# Reading a strand-and-helix site: Y14, E17, H68 and their neighbours

Here is the chemical problem. The site is a patch of beta strand with a helix beside it, and it is mixed in character. Small greasy side chains sit close to charged ones of both signs, and stretches of backbone offer polar groups of their own. A binder has to cover the grease, satisfy the charges, and avoid burying a polar group without a partner.

The target is a DUF433 domain-containing protein from Enterobacterales, and the sequence shown may be one domain of it. The binder is a minibinder of 78 residues.

Target sequence: MTPINKNIGEYDFTAEKRAGIITGTISGEFPDSDASLPLLPFSGTFVAPSVEEAINDITRQFPDIEPAIIDLLRDEMLRAGY

Starting binder sequence: NRPLTEEEREAVAYLKELFEEASDRALRRFGGNPAARRALRQLTEEVERAEGLPDALEEIIKILTRLHRLFQRLAAAQ

In silico complex, binder last:
């Protein structure tokens, strides 16, 4: 199975599918509501039995990730055959 | 109560590997916290009980997700 390790938007995204389980990480920095302040780092791990459930887990952990980026994450996993 | 397929058994085994790795990392970082140790022990017991269930795969995913959330909460409290 082809692992994913790339930047999508401003975020670092890793994923692999093994034994029917998708697992990976997403990390990056969220803009502060005050643009003059430092960005807020985040990192999270996800585990799921499908692309949709992985996206659900990512969205629950990090609701501030832009919907367009969520779409790109989904598309990347689907293109990899997940 | 049906037997697990070969694919489901492989998935459960992999999820247990992931759980053990994450639990070991949490113990190394937060093992001085008695509440963290208790929570990790409870999650381990839940994995062991779930392994015998027909929906073991779904249950262990939920338990591993709770471990990931516990890790995040402990890290944020430091």
């Amino acid at each position: 199975m082809t692992p994913i390790n790339k930047n999508i938007g401003e975020y670092d995204f890793t994923a692999e599918k093994r034994a029917g389980i998708i697992t990976g990480t997403i990390s990056g920095e969220f803009p502060d509501s005050d643009a003059s302040l430092p960005l807020l780092p985040f990192s999270g791990t996800f585990v799921a039995p499908s692309v949709e459930e992985a996206i659900n887990d990512i969205t629950r952990q990090f609701p501030d990730i832009e919907p367009a980026i969520i779409d790109l994450l989904r598309d990347e996993m689907l293109r990899a055959g997940y | 109560n049906r037997p697990l397929t070969e694919e489901e058994r492989e998935a459960v085994a992999y999820l247990k590997e992931l759980f053990e790795e994450a639990s070991d990392r949490a113990l190394r970082r937060f093992g001085g916290n008695p509440a963290a140790r208790r929570a990790l022990r409870q999650l381990t017991e839940e994995v062991e009980r779930a392994e015998g269930l027909p929906d073991a795969l779904e249950e262990i995913i939920k338990i591993l997700t709770r471990l990931h959330r516990l890790f995040q909460r402990l890290a944020a409290a430091q």

Structures and outcomes here are all computed, not measured: each effect I report rests on how a structure prediction model scores the interface.

On the target, E16, R18, I21, T45 and V47 lie in strands, A19 and P49 in loops, and D57 and Q61 in a helix. The binder meets them with helix 1 and helix 3. The working design is always the best version so far, and each mutant is built from it and compared with it.

## E17R

We begin with charge. Binder residue E17, on helix 1, forms a salt bridge with target R18. The mutation E17R puts a positive side chain where a negative one was.

Predicted affinity falls sharply, and the working design stays as it is. The model finds no placement of this mutant that it trusts, so there are no new contacts to read. The likely reason is simple: arginine facing arginine repels, where glutamate attracted.

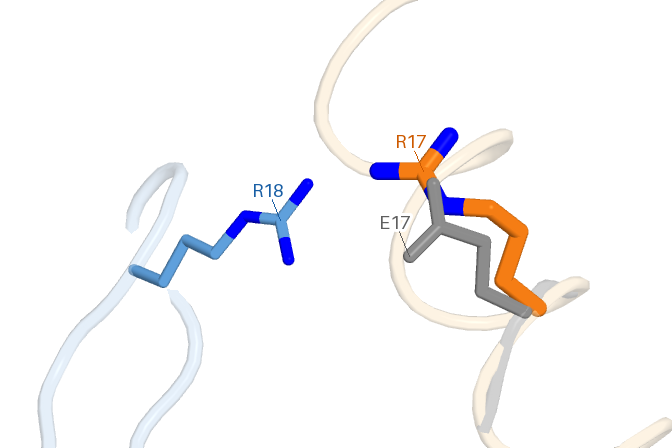
E17R in close-up, laid onto the earlier design's pose, with the old side chain in gray, the new one in orange and target residue R18 in blue. The close-ups each come from a single predicted structure, whose polar contacts are dashed; a bond that most other predictions lack is treated as absent in the text.

## Y14Q with L64Y

Now two mutations at once. Binder Y14, on helix 1, hydrogen-bonds to target E16 and packs against R18, A19 and I21. Binder L64, on helix 3, packs against target V47. Y14Q swaps an aromatic ring for a flexible polar chain, and L64Y swaps a greasy side chain for a larger ring with a hydroxyl.

The pair is predicted to weaken binding severely, so neither mutation is kept. Again no reliable pose comes back. Glutamine probably covers the greasy part of the Y14 site poorly, but the two changes arrive together and the blame can't be divided.

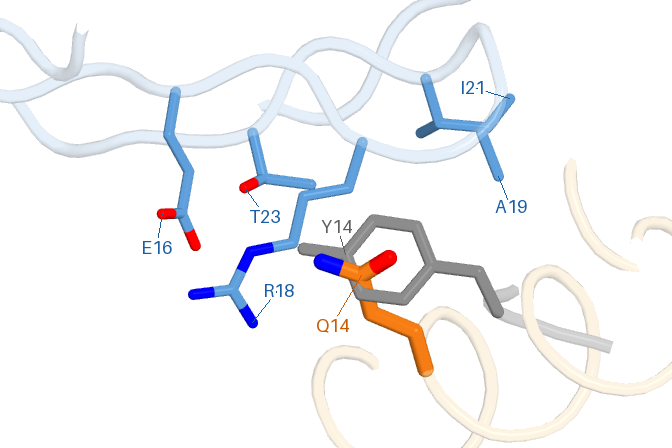
Y14Q in close-up, with target residues E16, R18, A19, I21 and T23.

## Y14H with L53Q and I63V

The same tyrosine changes again, this time to histidine, which is a smaller ring. Alongside it come L53Q, in a loop, and I63V, on helix 3. Neither L53 nor I63 has a steady contact with the target.

This mutant is also predicted to destabilize the complex badly, and the working design is unchanged. The binder's placement is lost once more. Y14 is the only one of the three that touches the target, which makes it a natural suspect, yet L53Q and I63V could also disturb the binder's own packing.

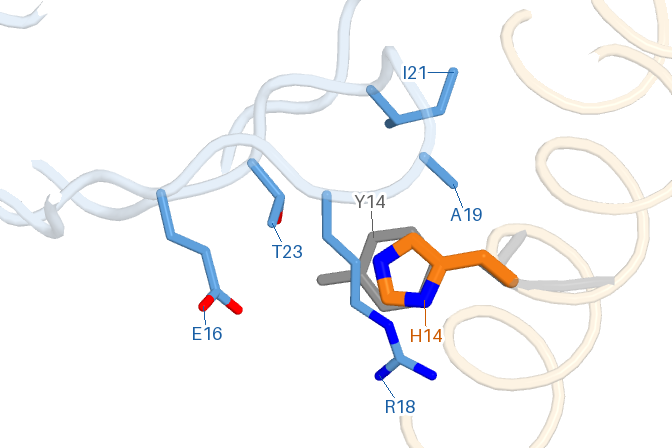
Y14H in close-up, laid onto the earlier design's pose, with target residues E16, R18, A19, I21 and T23.

## Y14W

Here position 14 changes alone. Tryptophan keeps an aromatic surface for R18, A19 and I21 on the target, but it is bulkier than tyrosine and has no hydroxyl to offer near E16.

Predicted affinity drops steeply, and Y14 stays. No pose is dependable enough to show where the tryptophan would go. Because nothing else changes, the loss belongs to this mutation, and it suggests that an aromatic ring by itself is not enough here. The missing hydroxyl, the extra bulk, or both may be responsible.

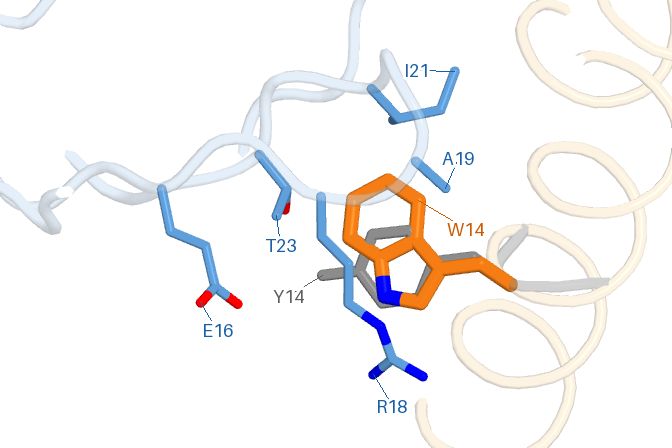
Y14W in close-up, laid onto the earlier design's pose, with target residues E16, R18, A19, I21 and T23.

## E10A

Binder E10 sits one helical turn before Y14 and only grazes target A19. E10A cuts the charged side chain back to a methyl group.

The complex is predicted to be strongly destabilized, and the working design keeps E10. The model can't place this mutant with confidence either. The contacts don't explain so large an effect from so slight a touch, and I would leave it open.

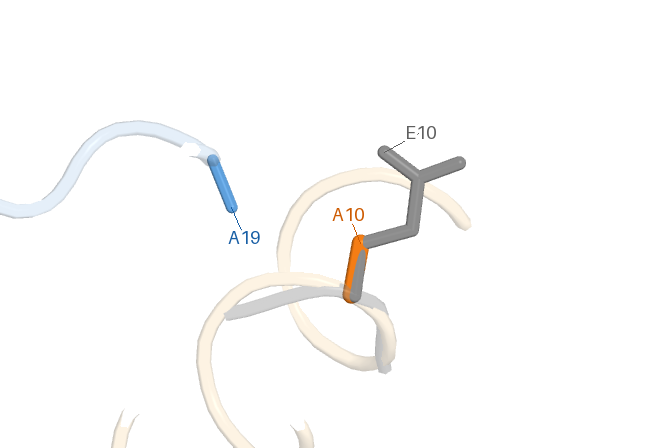
E10A in close-up, laid onto the earlier design's pose, with target residue A19.

## A11S with I61V

Binder A11, on helix 1, packs against target I21. Binder I61, on helix 3, packs against target P49. A11S adds a small hydroxyl, and I61V trims one carbon from a greasy side chain.

Together they are predicted to weaken binding greatly, and both are dropped. There is no trustworthy pose to inspect. Less greasy cover over P49 is one possible reason, but this mutant can't tell us which mutation does the damage.

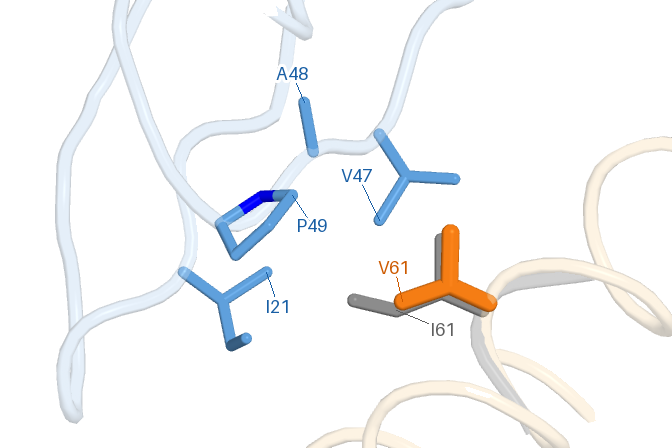
I61V in close-up, laid onto the earlier design's pose, with target residues I21, V47, A48 and P49.

## A11S with R25K

A11S returns with a different partner. A11 still packs against target I21 at this point. R25, further along helix 1, has no steady contact with the target, and R25K keeps its positive charge.

This mutant is predicted to strengthen binding, so S11 and K25 enter the working design. S11 still packs against I21, and its side chain now also hydrogen-bonds to the backbone of target A19. K25 touches nothing on the target. The new hydrogen bond is the likeliest source of the gain, though R25K comes along and is not tested alone. The result also shows that A11S can be tolerated, which moves some suspicion onto I61V in the previous mutant.

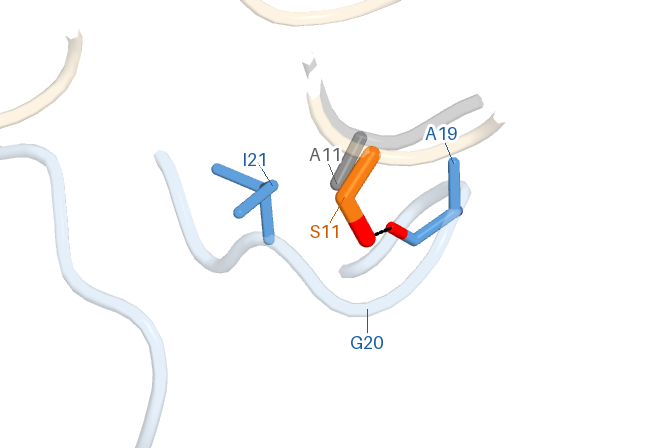
A11S in close-up, with target residues A19, G20 and I21.

## H68Y

Binder H68, on helix 3, packs against target T45 and V47. H68Y replaces the histidine ring with a larger, less polar one.

Predicted affinity rises, and Y68 joins the working design. The tyrosine keeps T45 and V47 and reaches target F42 as well. Elsewhere, binder L57 now packs against I21, and binder F71 against P41 and F42, while binder Q72 gives up its hydrogen bond to target Q61. This mutation stands alone, so the gain is its own. A broader aromatic surface over a largely greasy patch is the probable reason.

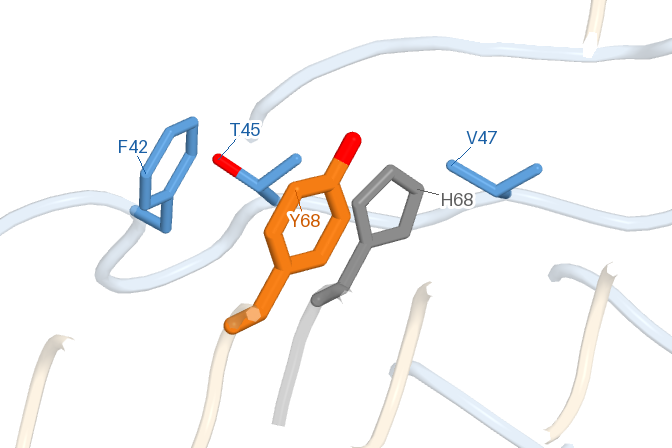
H68Y in close-up, with target residues F42, T45 and V47.

## E10K with L15F and Q72A

Three binder positions change here. E10 grazes target A19, and E10K reverses its charge. L15, on helix 1, packs against target I21, and L15F makes it a bulkier ring. Q72, on helix 3, now packs against target L40 and hydrogen-bonds to the backbone of P41; Q72A removes the group that makes that bond.

The trio is predicted to weaken binding drastically, and the working design keeps all three original residues. No settled pose emerges. Losing the polar reach of Q72 may contribute, but any of the three could be the main cause.

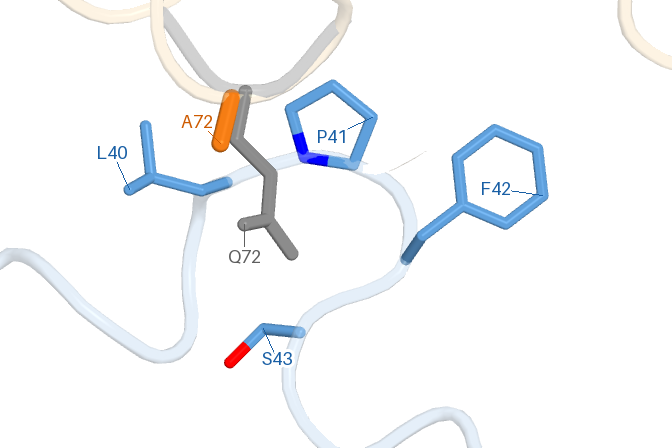
Q72A in close-up, laid onto the earlier design's pose, with target residues L40, P41, F42 and S43.

## R29E with L57V and F71Y

Another trio. Binder R29, on helix 1, just brushes target P41, and R29E reverses its charge. Binder L57, on helix 3, packs against target I21, and L57V shortens it. Binder F71, also on helix 3, packs against target P41 and F42, and F71Y adds a hydroxyl to the ring.

This combination is predicted to stabilize the complex, and E29, V57 and Y71 are all carried forward. Curiously, the mutated residues themselves lose ground: E29 and Y71 have no steady target contact, and V57 only skims I21. The gains are at their neighbours. I61 now packs against V47, Q72 hydrogen-bonds to the backbone of S43 instead of P41, and the Y14 bond to E16 is listed again. Y68 lets go of F42, and A75 of P41. The binder seems to settle differently on the strands, but the contacts don't say which mutation prompts it.

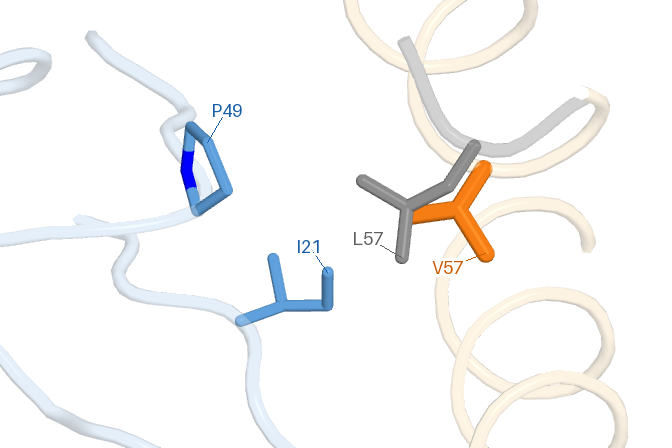
L57V in close-up, with target residues I21 and P49.

## D24A with R49A

D24, on helix 1, and R49, on helix 2, are charged binder residues with no steady contact to the target. Both become alanine.

Predicted affinity hardly moves, and the working design stays as it was. Neither alanine touches the target, which fits: side chains this far from the interface have little to lose there.

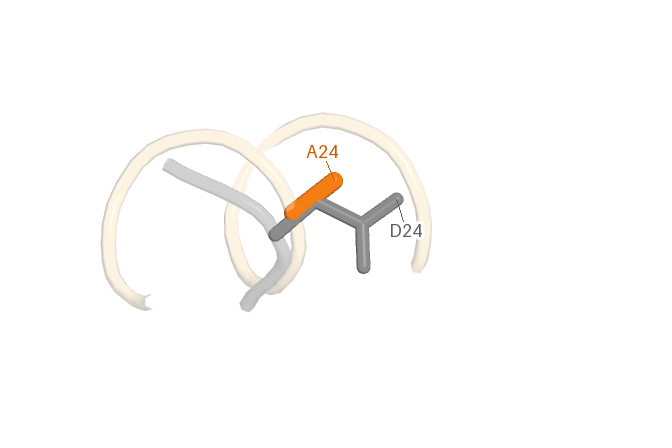
D24A in close-up, with no target residue close enough to be drawn.

## Y14N with L15F and Y68M

Back to the interface. Binder Y14 holds E16 by a hydrogen bond and packs against R18, A19 and I21; L15 packs against I21; Y68 packs against T45 and V47. The mutations put a short polar side chain at 14, a ring at 15 and a flexible greasy chain at 68.

Predicted affinity collapses, and none of the three is kept. The model offers no firm pose. Asparagine is much too small to replace tyrosine's greasy cover, which probably hurts, but the shares of L15F and Y68M remain unknown.

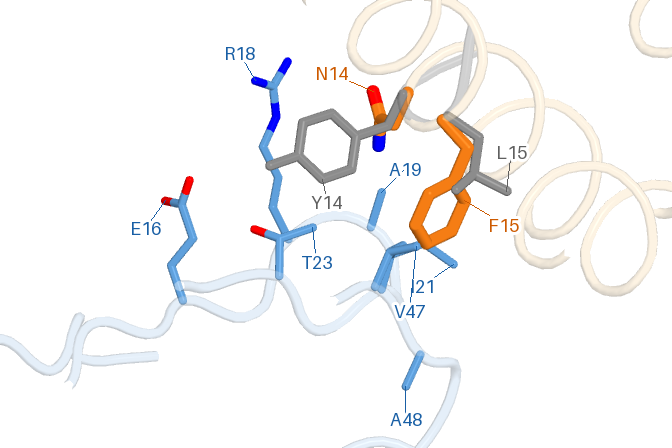
Y14N and L15F in close-up, laid onto the earlier design's pose, with target residues E16, R18, A19, I21, T23, V47 and A48.

## I61Q with Q72Y

These two mutations swap character on helix 3. Binder I61 packs against target V47 and P49, and I61Q makes it polar. Binder Q72 hydrogen-bonds to the backbone of S43 and to Q61 on the target, and Q72Y makes it a bulky aromatic.

The complex is predicted to be heavily destabilized, and I61 and Q72 remain. No pose can be relied on. A polar glutamine against V47 and P49 is a poor match, and tyrosine may not fit where glutamine did; the two effects can't be separated.

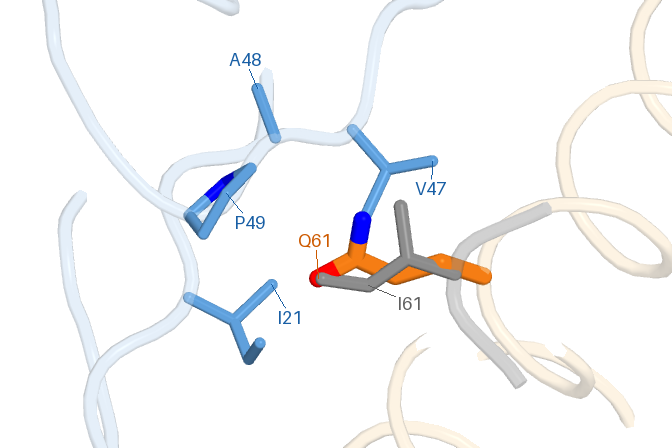
I61Q in close-up, with target residues I21, V47, A48 and P49.

## Y14W with L64M and Y68F

Tryptophan comes back at position 14, where tyrosine bonds to target E16 and packs against R18, A19 and I21. L64, packed against V47, becomes methionine. Y68, packed against T45 and V47, loses only its hydroxyl.

Predicted affinity falls, though less dramatically than for Y14W alone on the starting design, and the working design holds. This time there are contacts to read. W14 still packs against R18, A19 and I21 but no longer bonds to E16. M64 scarcely meets V47, while F68 keeps T45 and V47 and adds F46. Further off, E17 loses its salt bridge with R18, and binder R69 loses both its salt bridge with D57 and its packing on Q61, ending up near the like charge of target R60. Lost polar and charged partners probably outweigh the packing that survives, whichever mutation starts it.

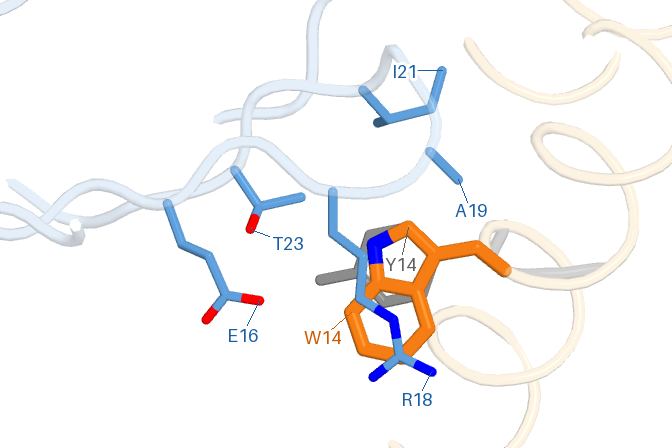
Y14W in close-up, with target residues E16, R18, A19, I21 and T23.

## Y68I

Position 68 now changes alone. Y68 packs against target T45 and V47, and isoleucine is greasy but smaller, with no ring.

The mutation is predicted to weaken binding, and Y68 stays. I68 still packs against T45 but not V47, and Q72 loses its hydrogen bonds to S43 and Q61. The smaller side chain likely covers too little of the strand.

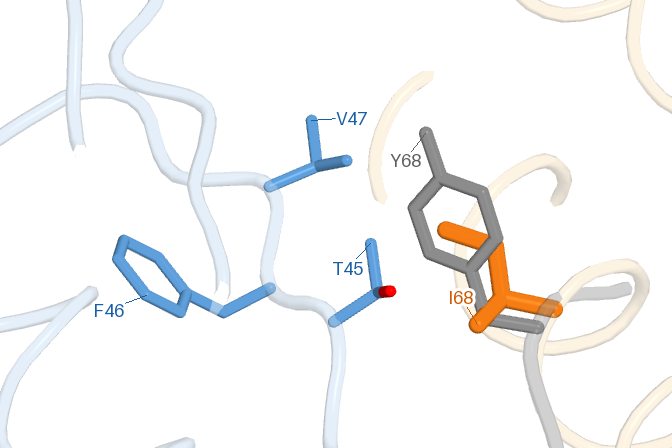
Y68I in close-up, with target residues T45, F46 and V47.

## A75K

A75, near the end of helix 3, has no steady contact with the target in the working design. A75K gives it a long, positively charged side chain.

Predicted affinity stays about level, and alanine is retained. K75 finds no steady partner on the target either, so a neutral result is unsurprising.

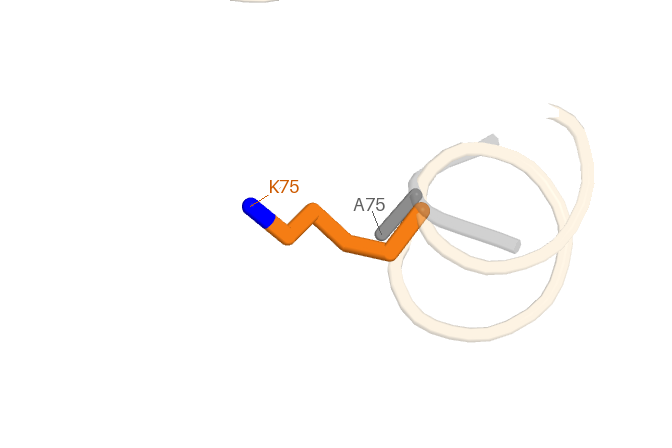
A75K in close-up, with no target residue close enough to be drawn.

## The design that stands

The best design overall is the one that took up R29E, L57V and F71Y, on top of A11S, R25K and H68Y. Its predicted affinity is far above that of the starting design, and its interface is modelled with confidence. Whether it binds in reality is unknown.

Final binder sequence: NRPLTEEERESVAYLKELFEEASDKALREFGGNPAARRALRQLTEEVERAEGLPDAVEEIIKILTRLYRLYQRLAAAQ

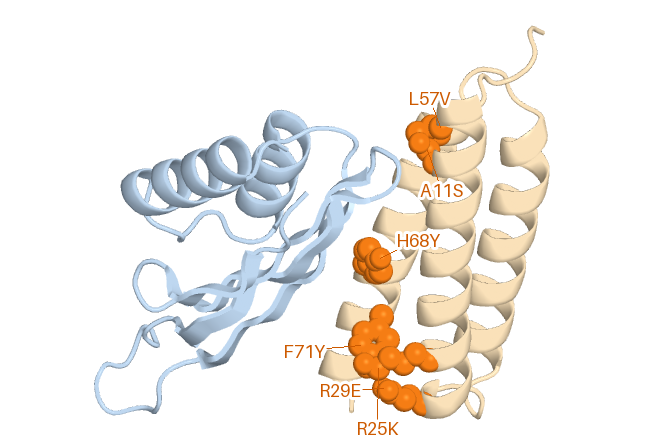
The whole final complex, with the target in pale blue, the binder in pale orange, and the side chains that differ from the start as orange spheres.

## What this target wants from a binder

On helix 1, the predictions favor tyrosine at position 14, a ring to cover R18, A19 and I21 with a hydroxyl to meet E16. Tryptophan fails there alone, and glutamine, histidine and asparagine all sit in mutants that fail, though in company. Position 17 wants a negative charge for R18; a positive one is predicted to be very costly. Position 11 suits a small side chain that can hydrogen-bond, with serine reaching the backbone of A19, although its gain comes alongside R25K. Leucine at 15 covers I21, and phenylalanine appears there only in failing combinations. E10 is best left alone, for reasons the contacts don't reveal.

On helix 3, position 68 favors a broad aromatic: tyrosine improves on histidine and beats isoleucine, each tested alone. Positions 61 and 64 appear to want greasy side chains against V47 and P49, with isoleucine and leucine the safest choices so far, though their replacements were never tested singly. Glutamine at 72 reaches polar partners on the target, and R69 pairs with D57, so both look worth keeping.

What to avoid, then, is like charge facing R18, a position 14 without tyrosine's mix of ring and hydroxyl, and polar or undersized side chains over the greasy strand. Far from the interface, at 24, 49 and 75, the predictions are indifferent, which leaves those positions free for other needs.